# Mutating an antibody Fv against a cyanobacterial anti-sigma factor antagonist

The binder covers a mostly helical surface of an anti-sigma factor antagonist from Cyanophyceae. Leucine, methionine, valine and isoleucine side chains form a hydrophobic patch there, alongside threonines, glutamines and an arginine.

Target sequence: MSVVVSTFQPMVIQPPETLDVSTAPVFQADLMAAIAASSADIWVDMAEVTSLDSAGLMALVTGLTRAQSLNREFYLCNVSSSARIVFELTQLDRIFAFKEESLPAKPLAA

Starting antibody Fv: VH: QVQLQQSRAELARPGASVKMSCKASGYTFKDDESQWVKQRPGQALEWIGYIIIESGEIKNNQKFKDKATLTADKSSSTAYMQLSSLTSDDSAVYYCAREHKGLEYWGQGTTLTVSS VL: DIVLTQSPAILSVTPGDSVSLSCRASQSVIVPLHWYQQRSHESPRLLITYILLRASGIPSRFSGNGSGTDFTLNINSVETEDFGMYFCQQTFGSPRTFGGGTKLEIK

Here is the predicted structure of the unmutated complex.
Amino acid sequence: MSVVVSTFQPMVIQPPETLDVSTAPVFQADLMAAIAASSADIWVDMAEVTSLDSAGLMALVTGLTRAQSLNREFYLCNVSSSARIVFELTQLDRIFAFKEESLPAKPLAA
Amino acid sequence: QVQLQQSRAELARPGASVKMSCKASGYTFKDDESQWVKQRPGQALEWIGYIIIESGEIKNNQKFKDKATLTADKSSSTAYMQLSSLTSDDSAVYYCAREHKGLEYWGQGTTLTVSS
Amino acid sequence: DIVLTQSPAILSVTPGDSVSLSCRASQSVIVPLHWYQQRSHESPRLLITYILLRASGIPSRFSGNGSGTDFTLNINSVETEDFGMYFCQQTFGSPRTFGGGTKLEIK
């Protein structure tokens, strides 16, 4: 049996603690730039996000739209239970993929 | 390819009931919301409700609660809508629609004419 | 019920023009706002979902924006196949409701 050593790393971006009307435009610009700079799947690490409004949600949908046009996966990870409810109330849970683990690790030969 | 095939046009008298169908082909999704929408000539669309094929769960517009009864047959991926106590206001085209992972499919519509 | 008011009711344009169609909600709609096209004698067709996400197969000349109570569908460089009715829909509140529509017609 051969073991393939992968060096593939996802593109990871973290929104600010408050992802709202005041921060979403900058976050969206950073997200779009990061997507353009890599060919990796996109992981948005929501661990620090404690405040999220419609502008923040729209920034995430914009990133999802771009990822789909490039045939790349777009994941939300470390989403709190309270933030998950926001996605459910807005029905955005239907279009986002949520992950419990933050980042894939490189496998090594045993 | 996914297609939604609706039942034939109906002509009914006031006070009667009709039952129309919407069958999916191509592939089926067990947790899809099977939506129903009314459109009278020259008017906007009105949401009637949905049924989830797998669970039988229904969400309806209270306006249609006593007018429309939604059911489904899981094995055939077919949704049904029965309209009761028909009046001329029920004359319309009725559409079914389904959504799966951002894709949305519409039937061709079933025309109901209620005349005395 | 959340009432969606679309304007203008009729929009007459020449192919190649760029246009914006308005949808105004009577209450805030927090994200699930969708746009449909309905050509003469056809079923509705989803164009834009969740304010800005294009449905599969929809040309990039269609785009959406807005928030709160004010939403817009943009069509850059209208093509002859674009003439017909356009409806907005909200699925945020219950019942789900549609706007009255905008007819896009050739001038």

Every structure here, and every rise, fall or tie in binding, is computed rather than measured. Binder residues are marked HC (heavy chain) or LC (light chain), and unmarked residues belong to the target. Numbering runs sequentially along each chain, without an antibody numbering scheme.

## LC Thr91Asp

LC Thr91, in CDR-L3, hydrogen-bonds to the target's Gln91 through both backbone and side chain. The aspartate form is predicted to grip the target less tightly than the starting design. It has no reliable placement, but a charge may be costly to bury where a neutral hydroxyl fits.

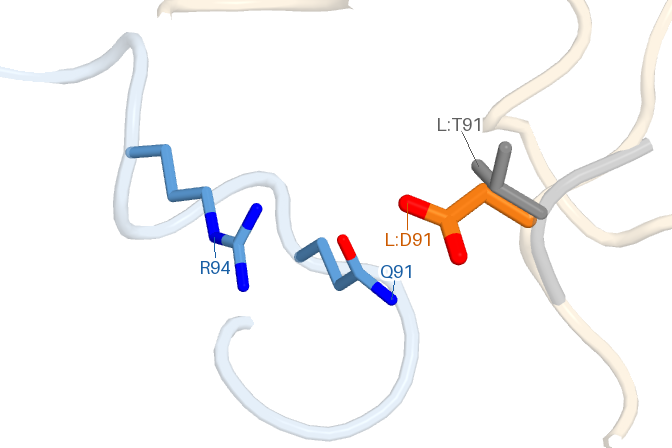
LC Thr91Asp near Gln91 and Arg94, with the old side chain gray, the new one orange and target residues blue. Throughout, dashed lines are the polar contacts of just the one model drawn; a bond that most other predictions lack is treated as absent in the text.

## LC Tyr50Gly

LC Tyr50, in CDR-L2, lies against Gln91, Leu92 and Ile95 and hydrogen-bonds to the Gln91 backbone. If it becomes glycine, predicted binding goes down sharply. The new contacts are uncertain, though removing the side chain probably leaves a hole over hydrophobic surface.

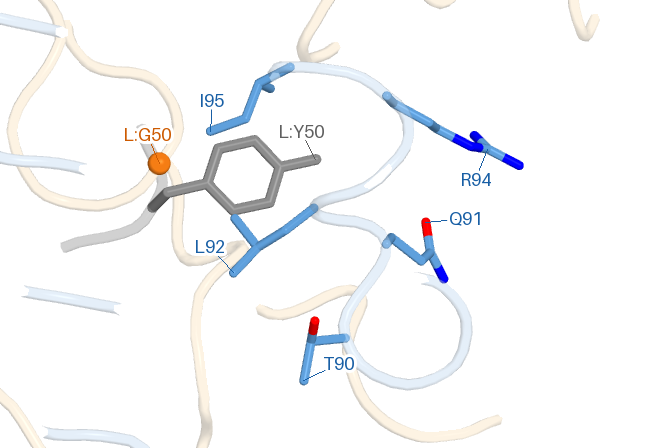
LC Tyr50Gly with Gln91, Leu92 and Ile95.

## LC Val31Lys, LC Tyr50His and LC Leu52Asn

The tyrosine now changes along with LC Val31, which touches Leu57, Met58 and Leu92 from CDR-L1, and LC Leu52, which touches Met58 and Val61. Once all three mutations are in, expected affinity is far lower. No dependable complex emerges. Polar groups plausibly suit this greasy patch poorly, although the blame cannot be divided.

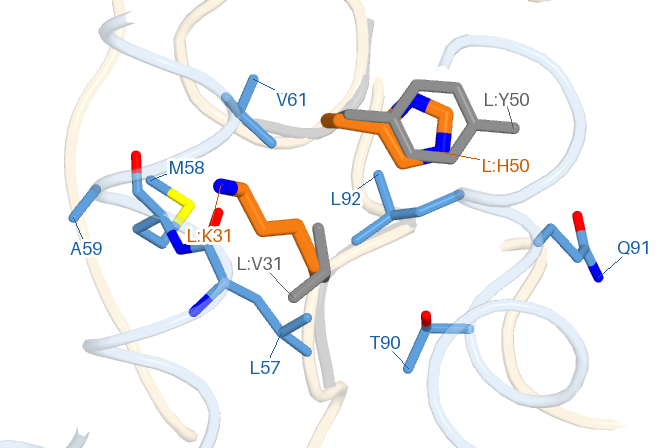
LC Tyr50His and LC Val31Lys, overlaid on the earlier design's pose, near Leu57, Met58 and Leu92.

## HC Glu33Gln, LC Leu52Phe and LC Leu53Phe

HC Glu33, in CDR-H1, forms a salt bridge with Arg94, while the two CDR-L2 leucines cover Met58, Val61 and Thr65. The computed result is a large loss relative to the best design so far. With the geometry unresolved, crowding by the rings and loss of the charge are both possible causes.

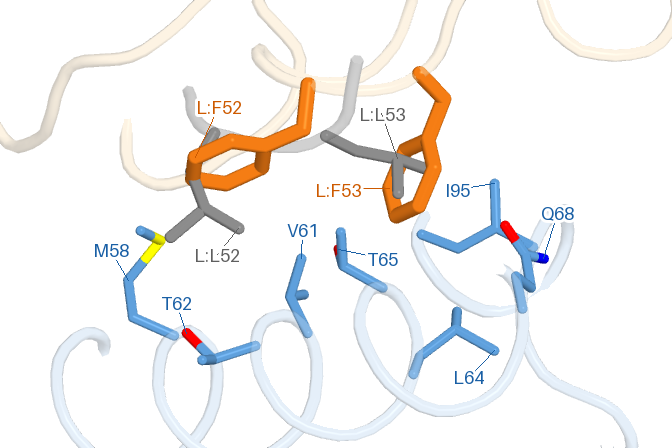
LC Leu52Phe and LC Leu53Phe with Met58, Val61 and Thr65.

## LC Ile30Pro, LC Tyr50Trp and LC Phe92Tyr

LC Ile30 rests on Ser54 and Thr90, LC Tyr50 covers Gln91, Leu92 and Ile95, and LC Phe92 grazes Leu89. Of this mutant and the starting design, the better predicted binder is the starting design, by far. The mutant cannot be placed with confidence. Proline might distort CDR-L1, or tryptophan might be too bulky.

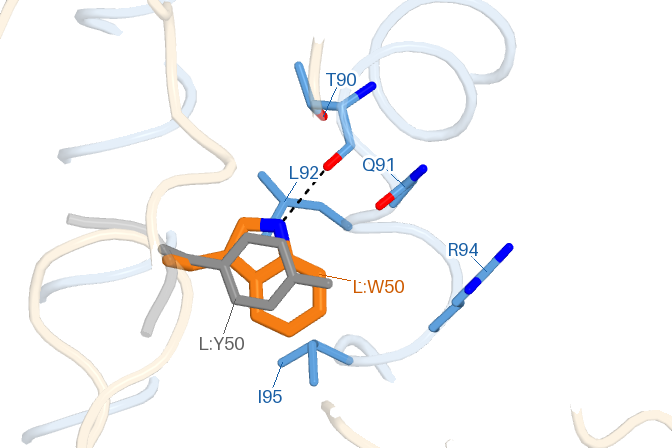
LC Tyr50Trp with Gln91, Leu92 and Ile95.

## LC Ile30Arg

Here LC Ile30, the neighbour of Ser54 and Thr90, changes alone. The mutation severely compromises modelled affinity and leaves the binding mode unclear. A long, charged side chain presumably cannot reproduce isoleucine's compact packing.

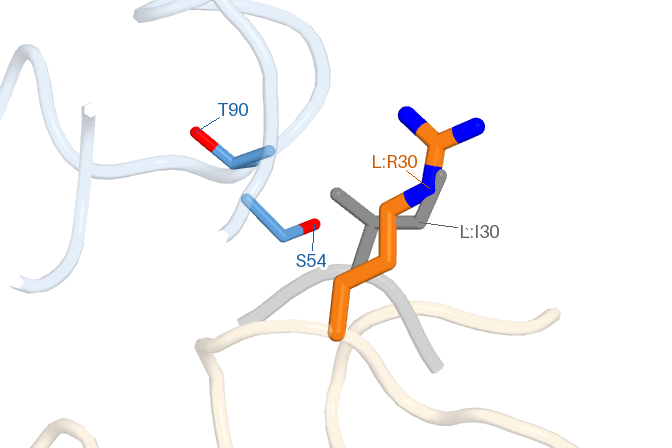
LC Ile30Arg with Ser54 and Thr90.

## HC Glu33Ser, LC Pro32Lys and LC Arg96Asn

HC Glu33 pairs with Arg94, LC Pro32 sits against Thr90, and LC Arg96 holds a like charge near Arg94. This form is predicted to grip far less tightly, with no settled pose. Any relief from repulsion may be outweighed by losing proline's rigidity or the salt bridge.

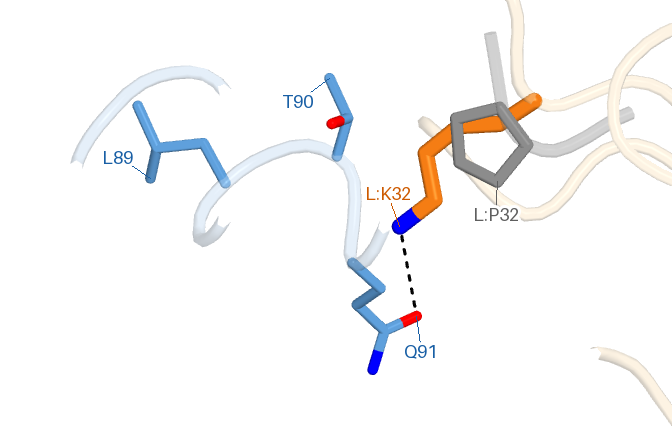
LC Pro32Lys with Leu89, Thr90 and Gln91.

## HC Glu33Trp

This mutant replaces only HC Glu33, a salt-bridge partner of Arg94. If tryptophan goes in, computed binding stays about flat. The ring lies against Arg94, HC Glu99 gains a backbone hydrogen bond to that arginine, and LC Arg96 hydrogen-bonds to Gln91. These contacts may offset the lost charge pair, but the mutation is not kept.

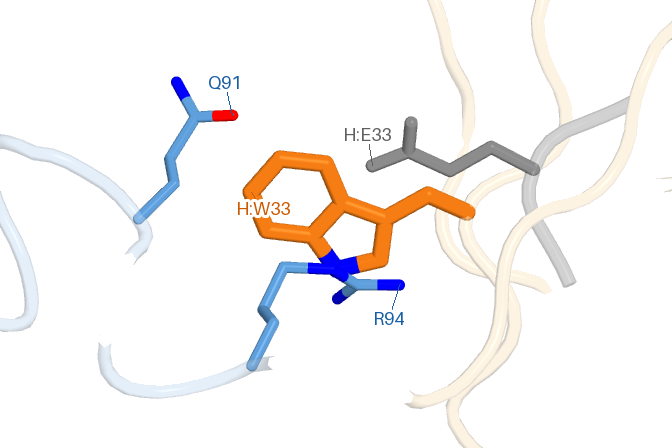
HC Glu33Trp with Gln91 and Arg94.

## LC Tyr50Leu

Leucine takes the place of the ring over Gln91, Leu92 and Ile95. Once it is in the sequence, predicted affinity is much lower. There is no trustworthy structure to inspect, but hydrophobicity alone seems insufficient, perhaps because leucine lacks the reach or shape.

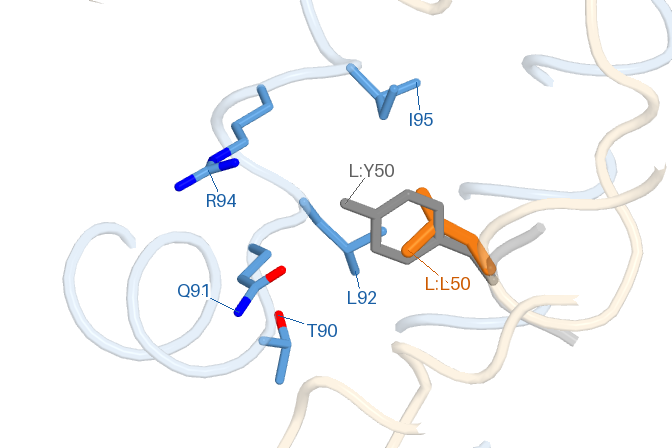
LC Tyr50Leu with Gln91, Leu92 and Ile95.

## LC Tyr50Arg, LC Thr91Pro and LC Arg96Asn

These mutations replace both hydrogen-bond partners of Gln91 and the positive charge near Arg94. The modelled result is a large loss against the starting design, and the interface is undefined. Arginine beside hydrophobic residues or proline's constraint on CDR-L3 could each contribute.

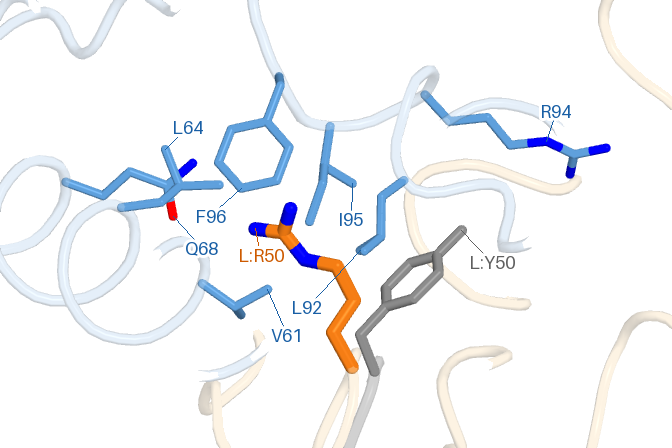
LC Tyr50Arg, overlaid on the earlier design's pose, near Leu92, Arg94 and Ile95.

## LC Val31Ile

LC Val31 nestles against Leu57, Met58 and Leu92, and isoleucine adds one carbon. Of the two designs, the better predicted binder is the mutant. It keeps those partners, while LC Leu53 gains contact with Leu64. Isoleucine probably fills the space more fully while preserving valine's branching. This becomes the best design so far.

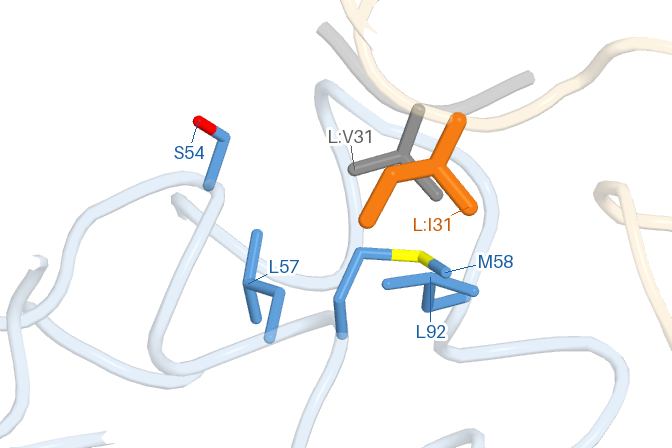
LC Val31Ile with Leu57, Met58 and Leu92.

## HC Lys101Gly

HC Lys101, in CDR-H3, only brushes Arg94 and Ile95. Mutating it to glycine greatly compromises predicted affinity relative to the LC Val31Ile design. Glycine retains a faint contact with Ile95. So small a contact change does not explain the loss, though a floppier loop might.

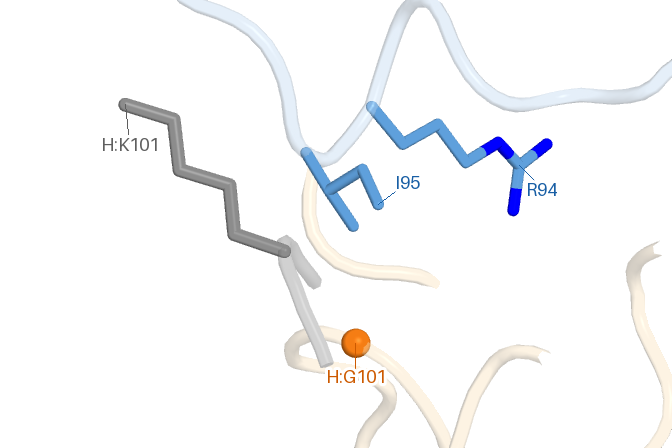
HC Lys101Gly with Arg94 and Ile95.

## HC Lys101Tyr

The same lysine at the edge of Arg94 and Ile95 now becomes aromatic. The tyrosine form is expected to grip far less tightly. Yet the ring packs against Ile95, and LC Ile30 and LC Phe92 gain contact with Thr90, while LC Leu53 loses Leu64. The contacts offer no clear explanation; both replacements do remove a positive charge, which may matter.

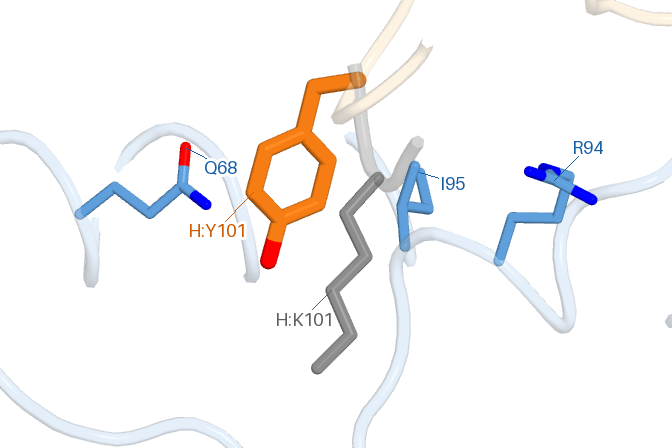
HC Lys101Tyr with Gln68, Arg94 and Ile95.

## LC Leu52Ile

In the best design so far, LC Leu52 touches Met58, Val61 and Thr65. If it becomes isoleucine, predicted binding goes up. The side chain trades Thr65 for Thr62, and LC Leu53 lets go of Leu64. Branching nearer the backbone may fit this helix better. The mutation is carried forward with LC Val31Ile.

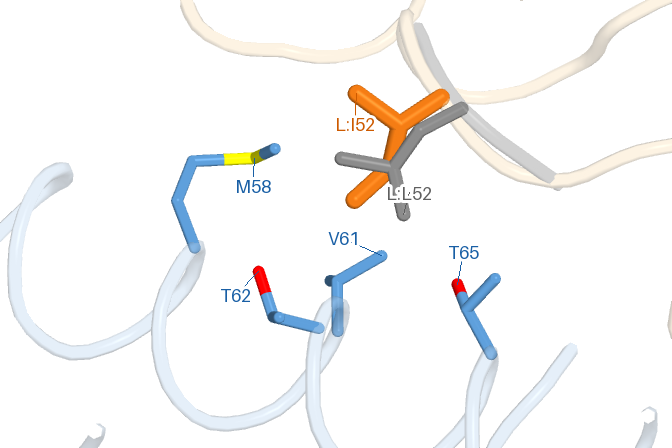
LC Leu52Ile with Met58, Val61, Thr62 and Thr65.

## HC Leu103Glu, HC Glu104Ser and LC Tyr50Met

Neither CDR-H3 residue contacts the target consistently, whereas LC Tyr50 engages Gln91, Leu92 and Ile95. Once these mutations are in, computed affinity is higher, and all three are kept. Methionine preserves the packing without the hydrogen bond, and LC Ile31 gains Thr90. A flexible, unbranched chain may fit where leucine does not, but the HC mutations could also account for the gain.

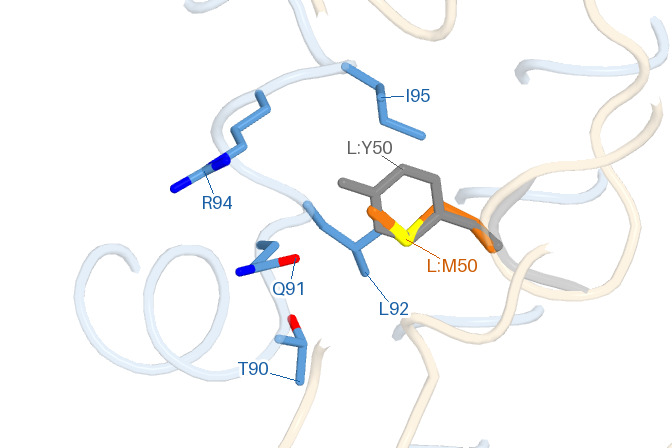
LC Tyr50Met with Gln91, Leu92 and Ile95.

## LC Ile31Val, LC Met50Tyr and LC Leu53Arg

Two residues that touch Leu92 revert, and LC Leu53, resting on Thr65, becomes arginine. The predicted result is a loss relative to the best design so far. LC Arg53 hydrogen-bonds to Gln68, LC Tyr50 regains its bond to Gln91, and LC Ile30 picks up Ser54, but LC Val31 loses Ser54 and Thr90. The added hydrogen bonds apparently fail to repay the lost packing.

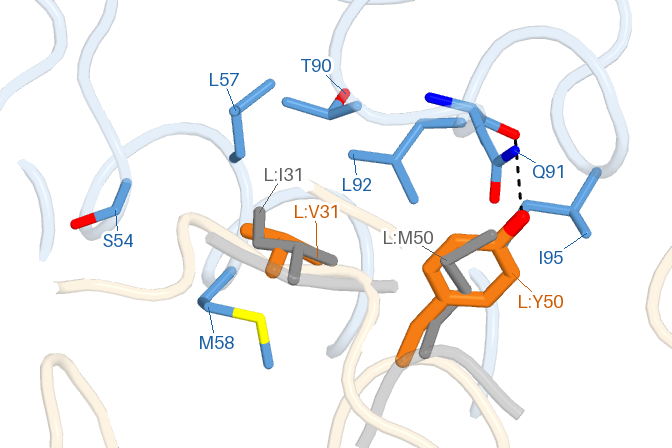
LC Met50Tyr and LC Ile31Val with Ser54, Met58, Gln91 and Leu92.

## LC Ile52Gly, LC Leu53Phe and LC Thr91Tyr

LC Ile52 covers Met58, Val61 and Thr62, LC Leu53 meets Thr65, and LC Thr91 bonds to Gln91. Of the two designs, the best design so far is much the better predicted binder. The mutant finds no convincing pose. Glycine may open a cavity, while the rings may crowd their neighbours.

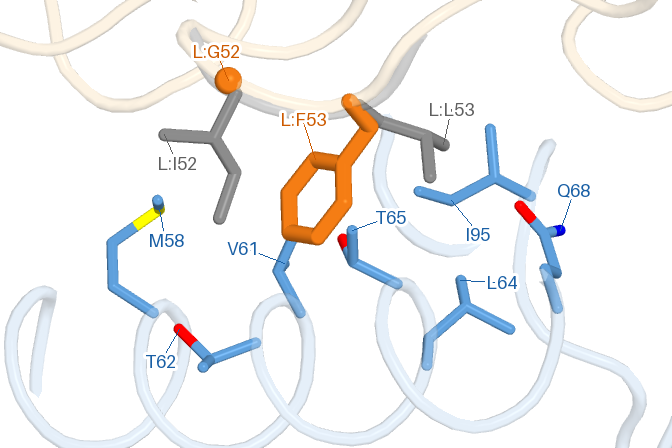
LC Ile52Gly and LC Leu53Phe, overlaid on the earlier design's pose, near Met58, Val61 and Thr65.

## The resulting design

The overall best carries LC Val31Ile, LC Tyr50Met, LC Leu52Ile, HC Leu103Glu and HC Glu104Ser. It is predicted to bind far better than the start, with a confidently modelled interface.

Final sequence: VH: QVQLQQSRAELARPGASVKMSCKASGYTFKDDESQWVKQRPGQALEWIGYIIIESGEIKNNQKFKDKATLTADKSSSTAYMQLSSLTSDDSAVYYCAREHKGESYWGQGTTLTVSS VL: DIVLTQSPAILSVTPGDSVSLSCRASQSVIIPLHWYQQRSHESPRLLITMIILRASGIPSRFSGNGSGTDFTLNINSVETEDFGMYFCQQTFGSPRTFGGGTKLEIK

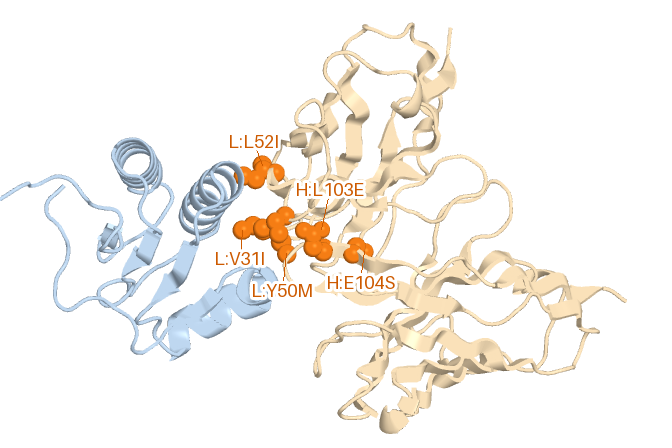
The final complex, with the target pale blue, the binder pale orange and side chains that differ from the start as orange spheres.

## What this target wants

The predictions favor closely fitted hydrophobic side chains on the light chain: isoleucine at LC 31 against Leu57, Met58 and Leu92, and isoleucine at LC 52 against Met58, Val61 and Thr62. At LC 50, tyrosine or methionine covers Gln91, Leu92 and Ile95, although methionine appears only alongside the two CDR-H3 mutations.

Around this core, they favor keeping LC Ile30, the hydrogen-bonding LC Thr91, and HC Lys101, which bonds to the Phe96 backbone in the final model. HC 33 can meet Arg94 with either glutamate or tryptophan. LC Pro32 and LC Leu53 add packing, but neither is mutated alone.

The predictions argue against glycine or leucine at LC 50, arginine at LC 30, aspartate at LC 91, and glycine or tyrosine at HC 101. Less directly, the combined mutants disfavor polar groups over the hydrophobic patch and aromatic rings at LC 52 and LC 53.